# Minibinder variants against an archaeal prenyl diphosphate synthase

The target is tritrans,polycis-undecaprenyl-diphosphate synthase (geranylgeranyl-diphosphate specific) from a Candidatus Diapherotrites archaeon.

Target sequence: MIESIAFIPDGNRRYAKQMNISLAESYALGTAKAFDIVKWLSKYSSIRVGTFYTFSMKNFARSKMELDILFKIFDEQLDKVYSNKLFSEHKVSLKFIGRRDMFPIKLQKKMEGVEEYTSKFNERQINLALGYDGQTEIVDAAQKFAEEVSLGKAKPEDLSVGNFSKYLYADFKAPDLIVRTSNEQRLSGFLTYQSSYSEFAFLNKYWPEITETDVDKVITEFNERDRRFGK

Starting binder: GKSALEVAEEMAAKGKSAKQQIKDIEDNGDQNLTDEEFLRVYEIVKEAFKKEGDEKGEILLLFFMFILIEQAAN

All structures and binding changes here are computed predictions, not laboratory measurements.

## p.Glu36Asp + p.Tyr42Glu + p.Leu62Ile + p.Ala73Glu

Binder Tyr42 (helix 3) rests on target Ile69 and Ile73, and binder Leu62 (helix 4) on target Ile73. Binder Glu36 and Ala73 graze target Met65 and Arg62, respectively. Together, the four mutations probably impair binding.

The pose shifts. Binder Glu42 only brushes target Lys72, Ile62 keeps its predecessor's partner, and Asp36 has no steady one. Binder Glu73 hydrogen-bonds to target Ser63 but nears the like-charged Glu66. Trading an aromatic ring for a charge beside two isoleucines plausibly hurts, though no mutation is isolated.

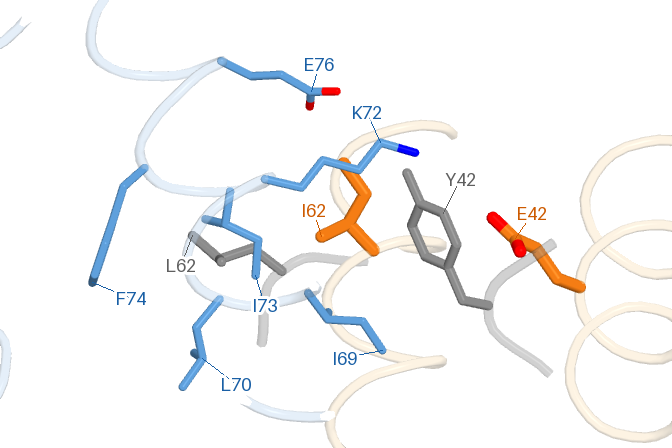
Binder p.Leu62Ile and p.Tyr42Glu near target Ile69, Lys72 and Ile73, with old side chains gray, new ones orange and target residues blue. Throughout, dashed lines are the polar contacts of just the one model drawn; the text counts only contacts that most of the models share.

## p.Glu55Pro

Binder Glu55, in the loop before helix 4, skims target Lys80. Seemingly, the p.Glu55Pro variant's predicted affinity is higher than that of the starting design, and it becomes the best design so far.

The proline makes no lasting target contact, but the binder repositions: its Leu62, Phe63 and Phe66 gain target Lys72, Ile73 and Arg62, respectively, while its Asp35 leaves target Ser63, Met65 and Glu66. Proline restricts the backbone, so a stiffer loop may help seat helix 4.

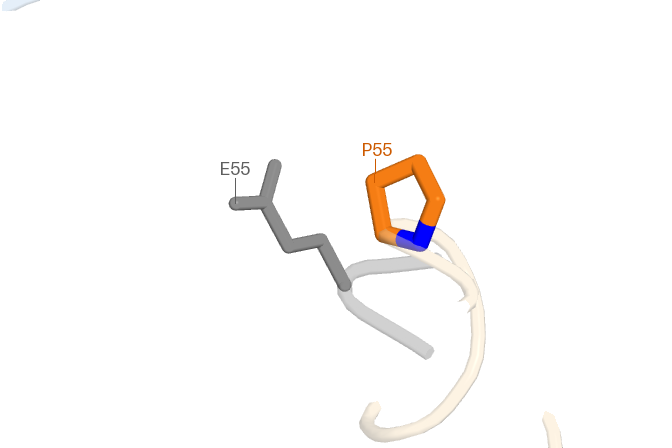
Binder p.Glu55Pro, with no target residue close enough to draw.

## p.Gln21Ile

Binder Gln21, in helix 2, has no steady target partner. Predicted binding under p.Gln21Ile is severely impaired.

Isoleucine finds no partner either, yet the pose moves and helix 4 loses contacts with target Thr31, Lys72 and Ile73. An effect on the binder's own helix packing is possible, but the contacts do not explain so large a drop.

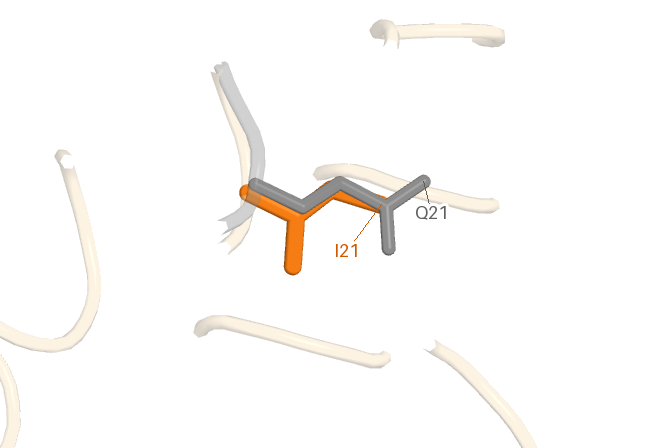
Binder p.Gln21Ile, with the old binder laid onto the new pose and no target residue close enough to draw.

## p.Glu26Asp + p.Glu58Asp + p.Leu60Val + p.Phe64Trp

Binder Glu26, in helix 2, lies against target Ser22 and Leu23 and hydrogen-bonds to the backbone of Leu23 and Ala24. On binder helix 4, Glu58 is near target Glu76, Leu60 meets target Ala24 and Glu25, and Phe64 grazes target Ala24. The predicted call on these four mutations: far worse.

No reliable complex emerges. Glu26 appears to cap the start of a target helix, where backbone amides lack partners, and the shorter aspartate may not reach. The other mutations could also be responsible.

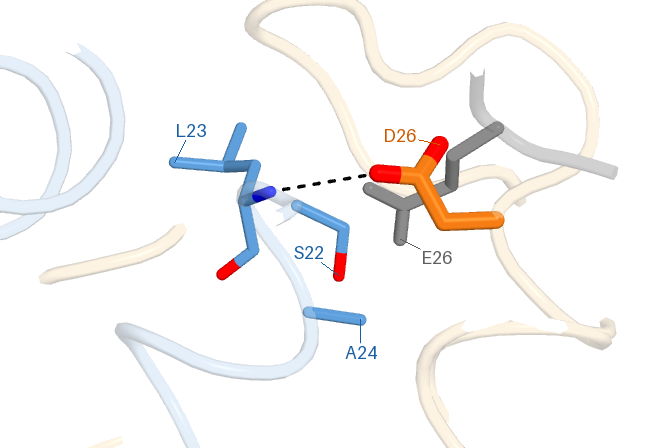
Binder p.Glu26Asp beside target Ser22, Leu23 and Ala24.

## p.Leu60Ile

Binder Leu60 leans on target Ala24 and Glu25. The p.Leu60Ile mutation probably makes little difference to binding and is not carried forward.

Binder Ile60 keeps only target Ala24, and a similarly sized hydrophobic group apparently suffices. The pose shifts, shedding helix 4 contacts that p.Gln21Ile also lost, so those losses alone are unlikely to explain that earlier result.

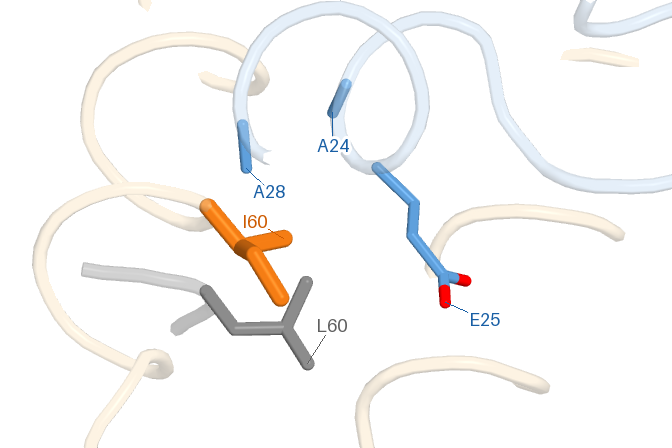
Binder p.Leu60Ile beside target Ala24, Glu25 and Ala28.

## p.Lys19Gly + p.Met65Arg + p.Ile69Leu + p.Glu70Asn

Binder Lys19, in helix 2, forms a salt bridge with target Glu25. On binder helix 4, Met65 brushes target Ile69, Ile69 contacts target Met65, Glu66 and Ile69, and Glu70 pairs with target Arg13 and Arg62 while near Glu66. With all four mutated, predicted affinity is much lower than that of the best design so far.

The binder cannot be placed with confidence. Removing both salt-bridging side chains and putting a flexible glycine into a helix are plausible costs that cannot be separated here.

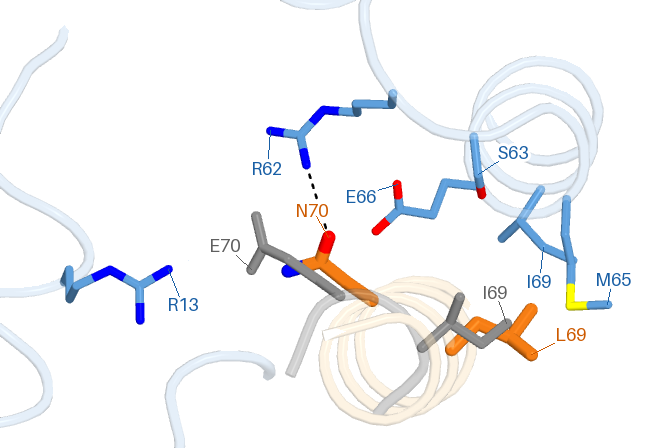
Binder p.Ile69Leu and p.Glu70Asn near target Arg13, Arg62, Met65, Glu66 and Ile69.

## p.Glu70Arg

The p.Glu70Arg mutation reverses the charge of the binder residue that bridges to target Arg13 and Arg62. Binding is predicted to be impaired.

Both salt bridges vanish, binder Arg70 lies near the equally positive target Arg13, and the pose shifts. This basic corner of the target likely suits an acid better.

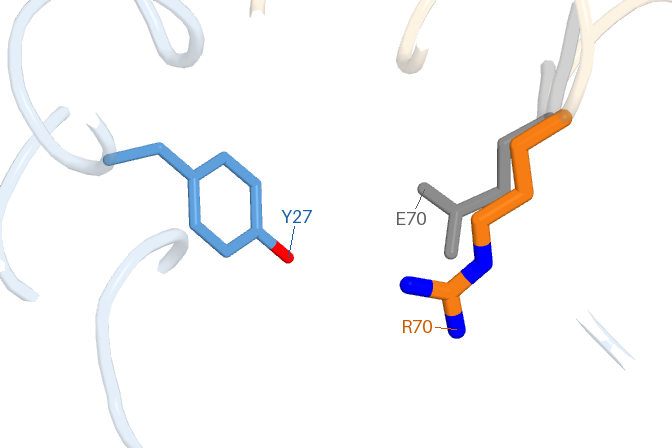
Binder p.Glu70Arg with target Tyr27, the old binder laid onto the new pose.

## p.Glu26Tyr + p.Leu62His + p.Phe63His + p.Ile67Val

Binder Glu26 caps the target backbone at Leu23 and Ala24. On binder helix 4, Leu62 meets target Lys72 and Ile73, Phe63 nestles among target Ala24, Tyr27, Ala28 and Ile73, and Ile67 touches target Leu23 and Tyr27. The computed verdict on this set: far worse.

The prediction yields no trustworthy arrangement. Two polar histidines probably suit this largely hydrophobic surface poorly, but the capping carboxylate is also gone and valine has less reach, so the cause stays open.

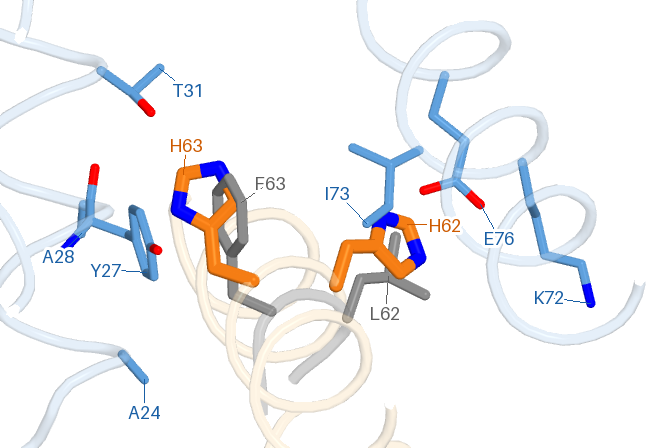
Binder p.Phe63His and p.Leu62His near target Ala24, Tyr27, Ala28, Lys72 and Ile73.

## p.Leu62Ala

Binder Leu62 rests against target Lys72 and Ile73. The p.Leu62Ala mutation probably impairs binding greatly.

Binder Ala62 retains only target Ile73. The pose changes, and binder Phe63 loses target Ile73 while binder Phe66 loses target Arg62 and Glu66. A methyl group seems too small to fill this hydrophobic site.

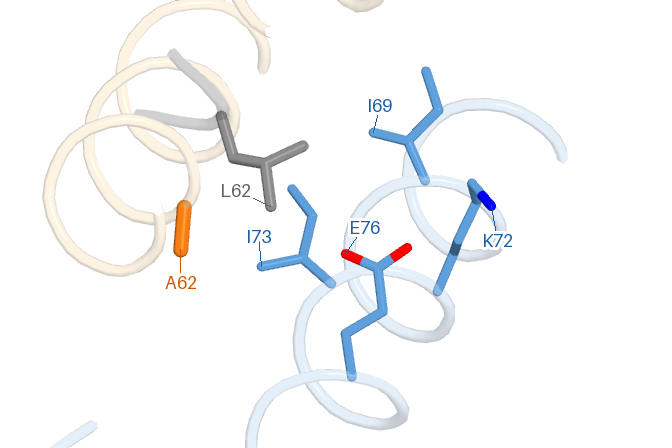
Binder p.Leu62Ala near target Ile69, Lys72, Ile73 and Glu76.

## p.Gln31Pro + p.Leu60Ile + p.Leu62Phe + p.Phe63Tyr

Binder Gln31 is a loop residue without a steady target contact. Binder Leu60 meets target Ala24 and Glu25, Leu62 meets target Lys72 and Ile73, and Phe63 meets target Ala24, Tyr27, Ala28 and Ile73. This variant's predicted affinity is higher than that of the best design so far, and all four mutations carry forward.

In a shifted pose, binder Phe62 reaches target Phe55, Leu70 and Ile73. Binder Tyr63 sits among target Ala24, Tyr27, Ala28 and Phe55 and hydrogen-bonds to Thr31. Binder Ile60 covers target Ala24 and Ala28, while Pro31 has no steady partner. Fuller hydrophobic packing and the new hydrogen bond are plausible reasons, particularly as p.Leu60Ile alone was neutral, but no single mutation can be credited.

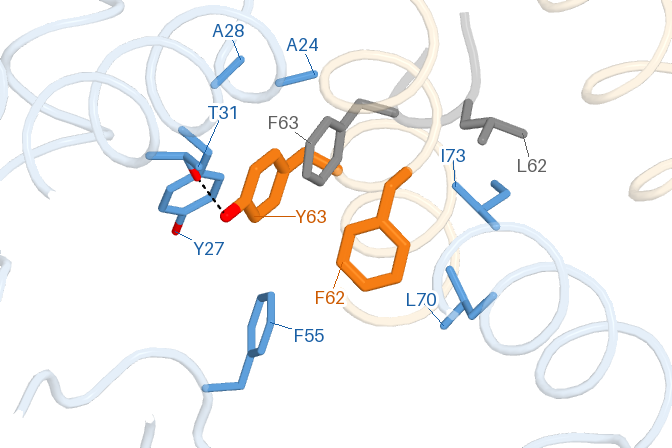
Binder p.Phe63Tyr and p.Leu62Phe among target Tyr27, Thr31, Phe55, Leu70 and Ile73.

## p.Lys23Arg + p.Phe64Tyr + p.Ile69Phe + p.Glu70Gln

Binder Lys23, in helix 2, lies along target Asn20, Ile21 and Ser22, and binder Phe64 skims target Ala24. Binder Ile69 contacts target Arg62, Glu66 and Leu70, and binder Glu70 now hydrogen-bonds to target Asn59. Predicted binding under these four mutations is badly impaired.

No dependable binding mode is found. A ring at binder position 69 may crowd its neighbours, or the lost charge at 70 may matter, but there are no contacts to confirm either.

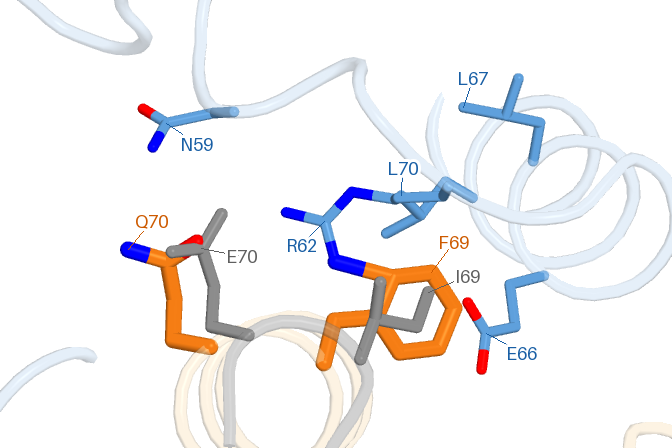
Binder p.Ile69Phe and p.Glu70Gln near target Asn59, Arg62, Glu66 and Leu70.

## p.Ala73Glu

Binder Ala73, at the end of helix 4, grazes target Arg62. The predicted call on p.Ala73Glu: essentially no difference, and alanine stays.

The new glutamate has no lasting partner, although binder Glu70 regains its salt bridge with target Arg13. Position 73 is probably too peripheral for this charge to matter.

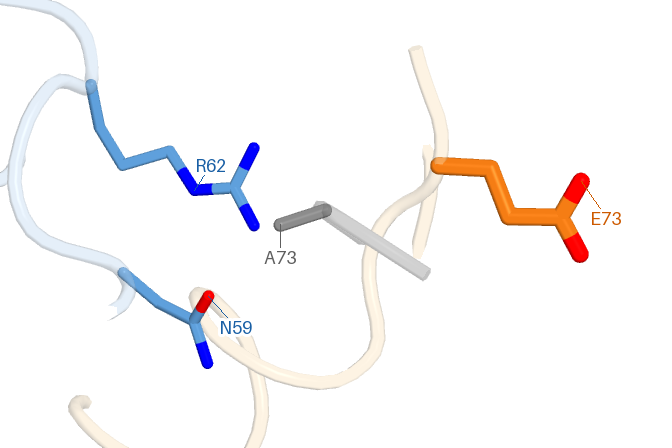
Binder p.Ala73Glu near target Asn59 and Arg62.

## p.Glu70Arg on the updated design

Binder Glu70 hydrogen-bonds to target Asn59 in the best design so far. Here, p.Glu70Arg probably impairs binding.

Binder Arg70 loses that bond and only brushes target Phe60, while binder Ile69 parts from target Arg62. Arginine is disfavored in both backgrounds, which suggests that an acidic hydrogen-bond acceptor fits this site better than a long cation.

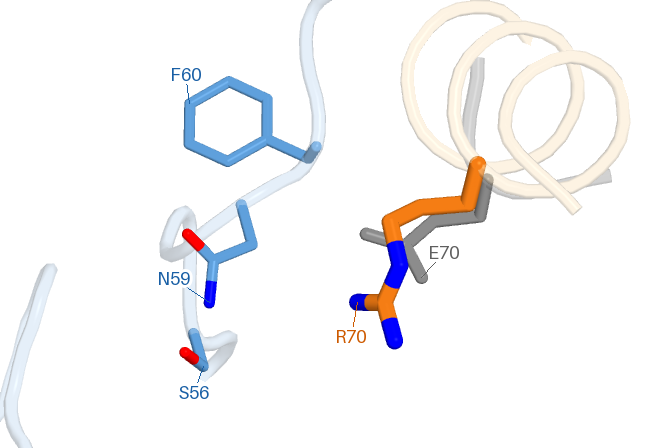
Binder p.Glu70Arg near target Ser56, Asn59 and Phe60.

## p.Tyr63Leu

Binder Tyr63 contacts target Ala24, Tyr27, Ala28 and Phe55 and hydrogen-bonds to Thr31. The p.Tyr63Leu variant's modelled affinity is far lower than that of the best design so far.

Leucine keeps the same four neighbours but cannot bond to target Thr31, and binder Glu58 loses its hydrogen bond to target Gln77. Hydrophobicity alone seems insufficient. The ring, the hydroxyl or both may matter, since leucine removes them together.

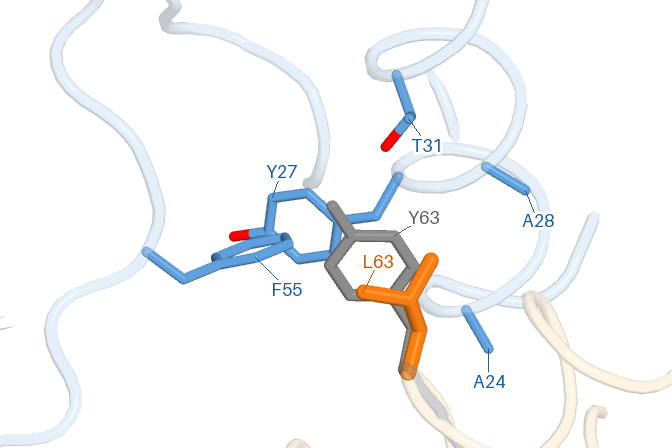
Binder p.Tyr63Leu among target Ala24, Tyr27, Ala28, Thr31 and Phe55.

## p.Ile22Leu + p.Leu39Lys + p.Lys51Asn + p.Ile60Phe

Binder Ile22 touches target Ser22, and binder Ile60 covers target Ala24 and Ala28. On binder helix 3, Leu39 skims target Ile69 and Lys51 has no steady partner. Binding under these four mutations is predicted to be strongly impaired.

Binder Leu22 only grazes target Ser22 and Ala24, Lys39 meets target Met65, and Asn51 remains unengaged. Binder Phe60 contacts target Glu25 and Ala28, leaving Ala24. Its ring may be too bulky for this spot, but the contacts single out no cause.

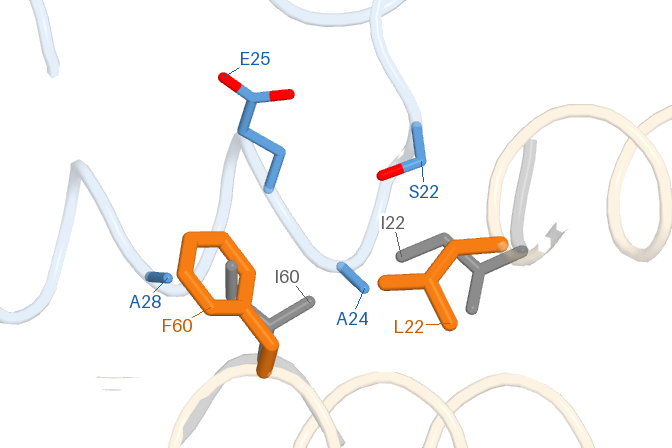
Binder p.Ile60Phe and p.Ile22Leu near target Ser22, Ala24, Glu25 and Ala28.

## The best design and what the target favors

The best design overall carries p.Gln31Pro + p.Glu55Pro + p.Leu60Ile + p.Leu62Phe + p.Phe63Tyr. It has a confidently modelled interface and is predicted to bind far better than the starting design.

Final binder: GKSALEVAEEMAAKGKSAKQQIKDIEDNGDPNLTDEEFLRVYEIVKEAFKKEGDPKGEIILFYFMFILIEQAAN

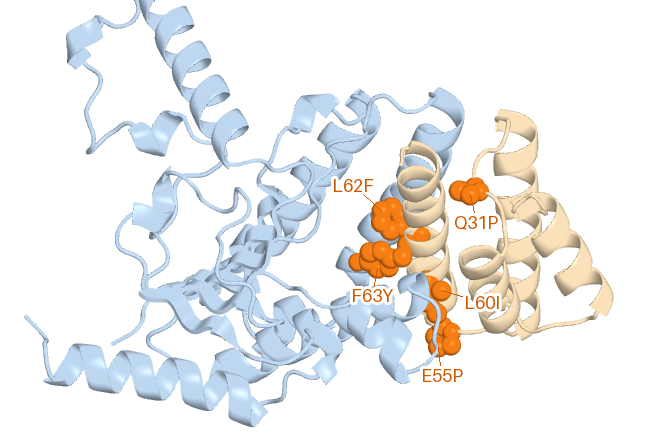
The whole final complex, with the target pale blue, the binder pale orange and side chains that differ from the start as orange spheres.

The predictions favor a hydrophobic core on binder helix 4. Position 62 wants a large nonpolar side chain, here phenylalanine against target Phe55, Leu70 and Ile73. Position 63 wants an aromatic, here tyrosine beside target Tyr27 and bonded to Thr31. Leucine or isoleucine serves at binder position 60, over target Ala24. Binder Phe66, Ile67 and Ile69 extend this surface, and binder Phe38 and Tyr42 cover target Ile69, though none is tested alone.

At the rim, the predictions favor glutamate at binder position 70, near target Asn59 and Arg13, and proline in the loop at binder position 55. The design also retains binder Glu26 on the target backbone at Leu23 and Ala24, and binder Lys19 paired with target Glu25, both mutated only in combinations.

The clearest things to avoid in the binder are alanine at 62, leucine at 63, arginine at 70 and isoleucine at 21, the last showing that a position without target contacts can still weigh heavily on predicted binding.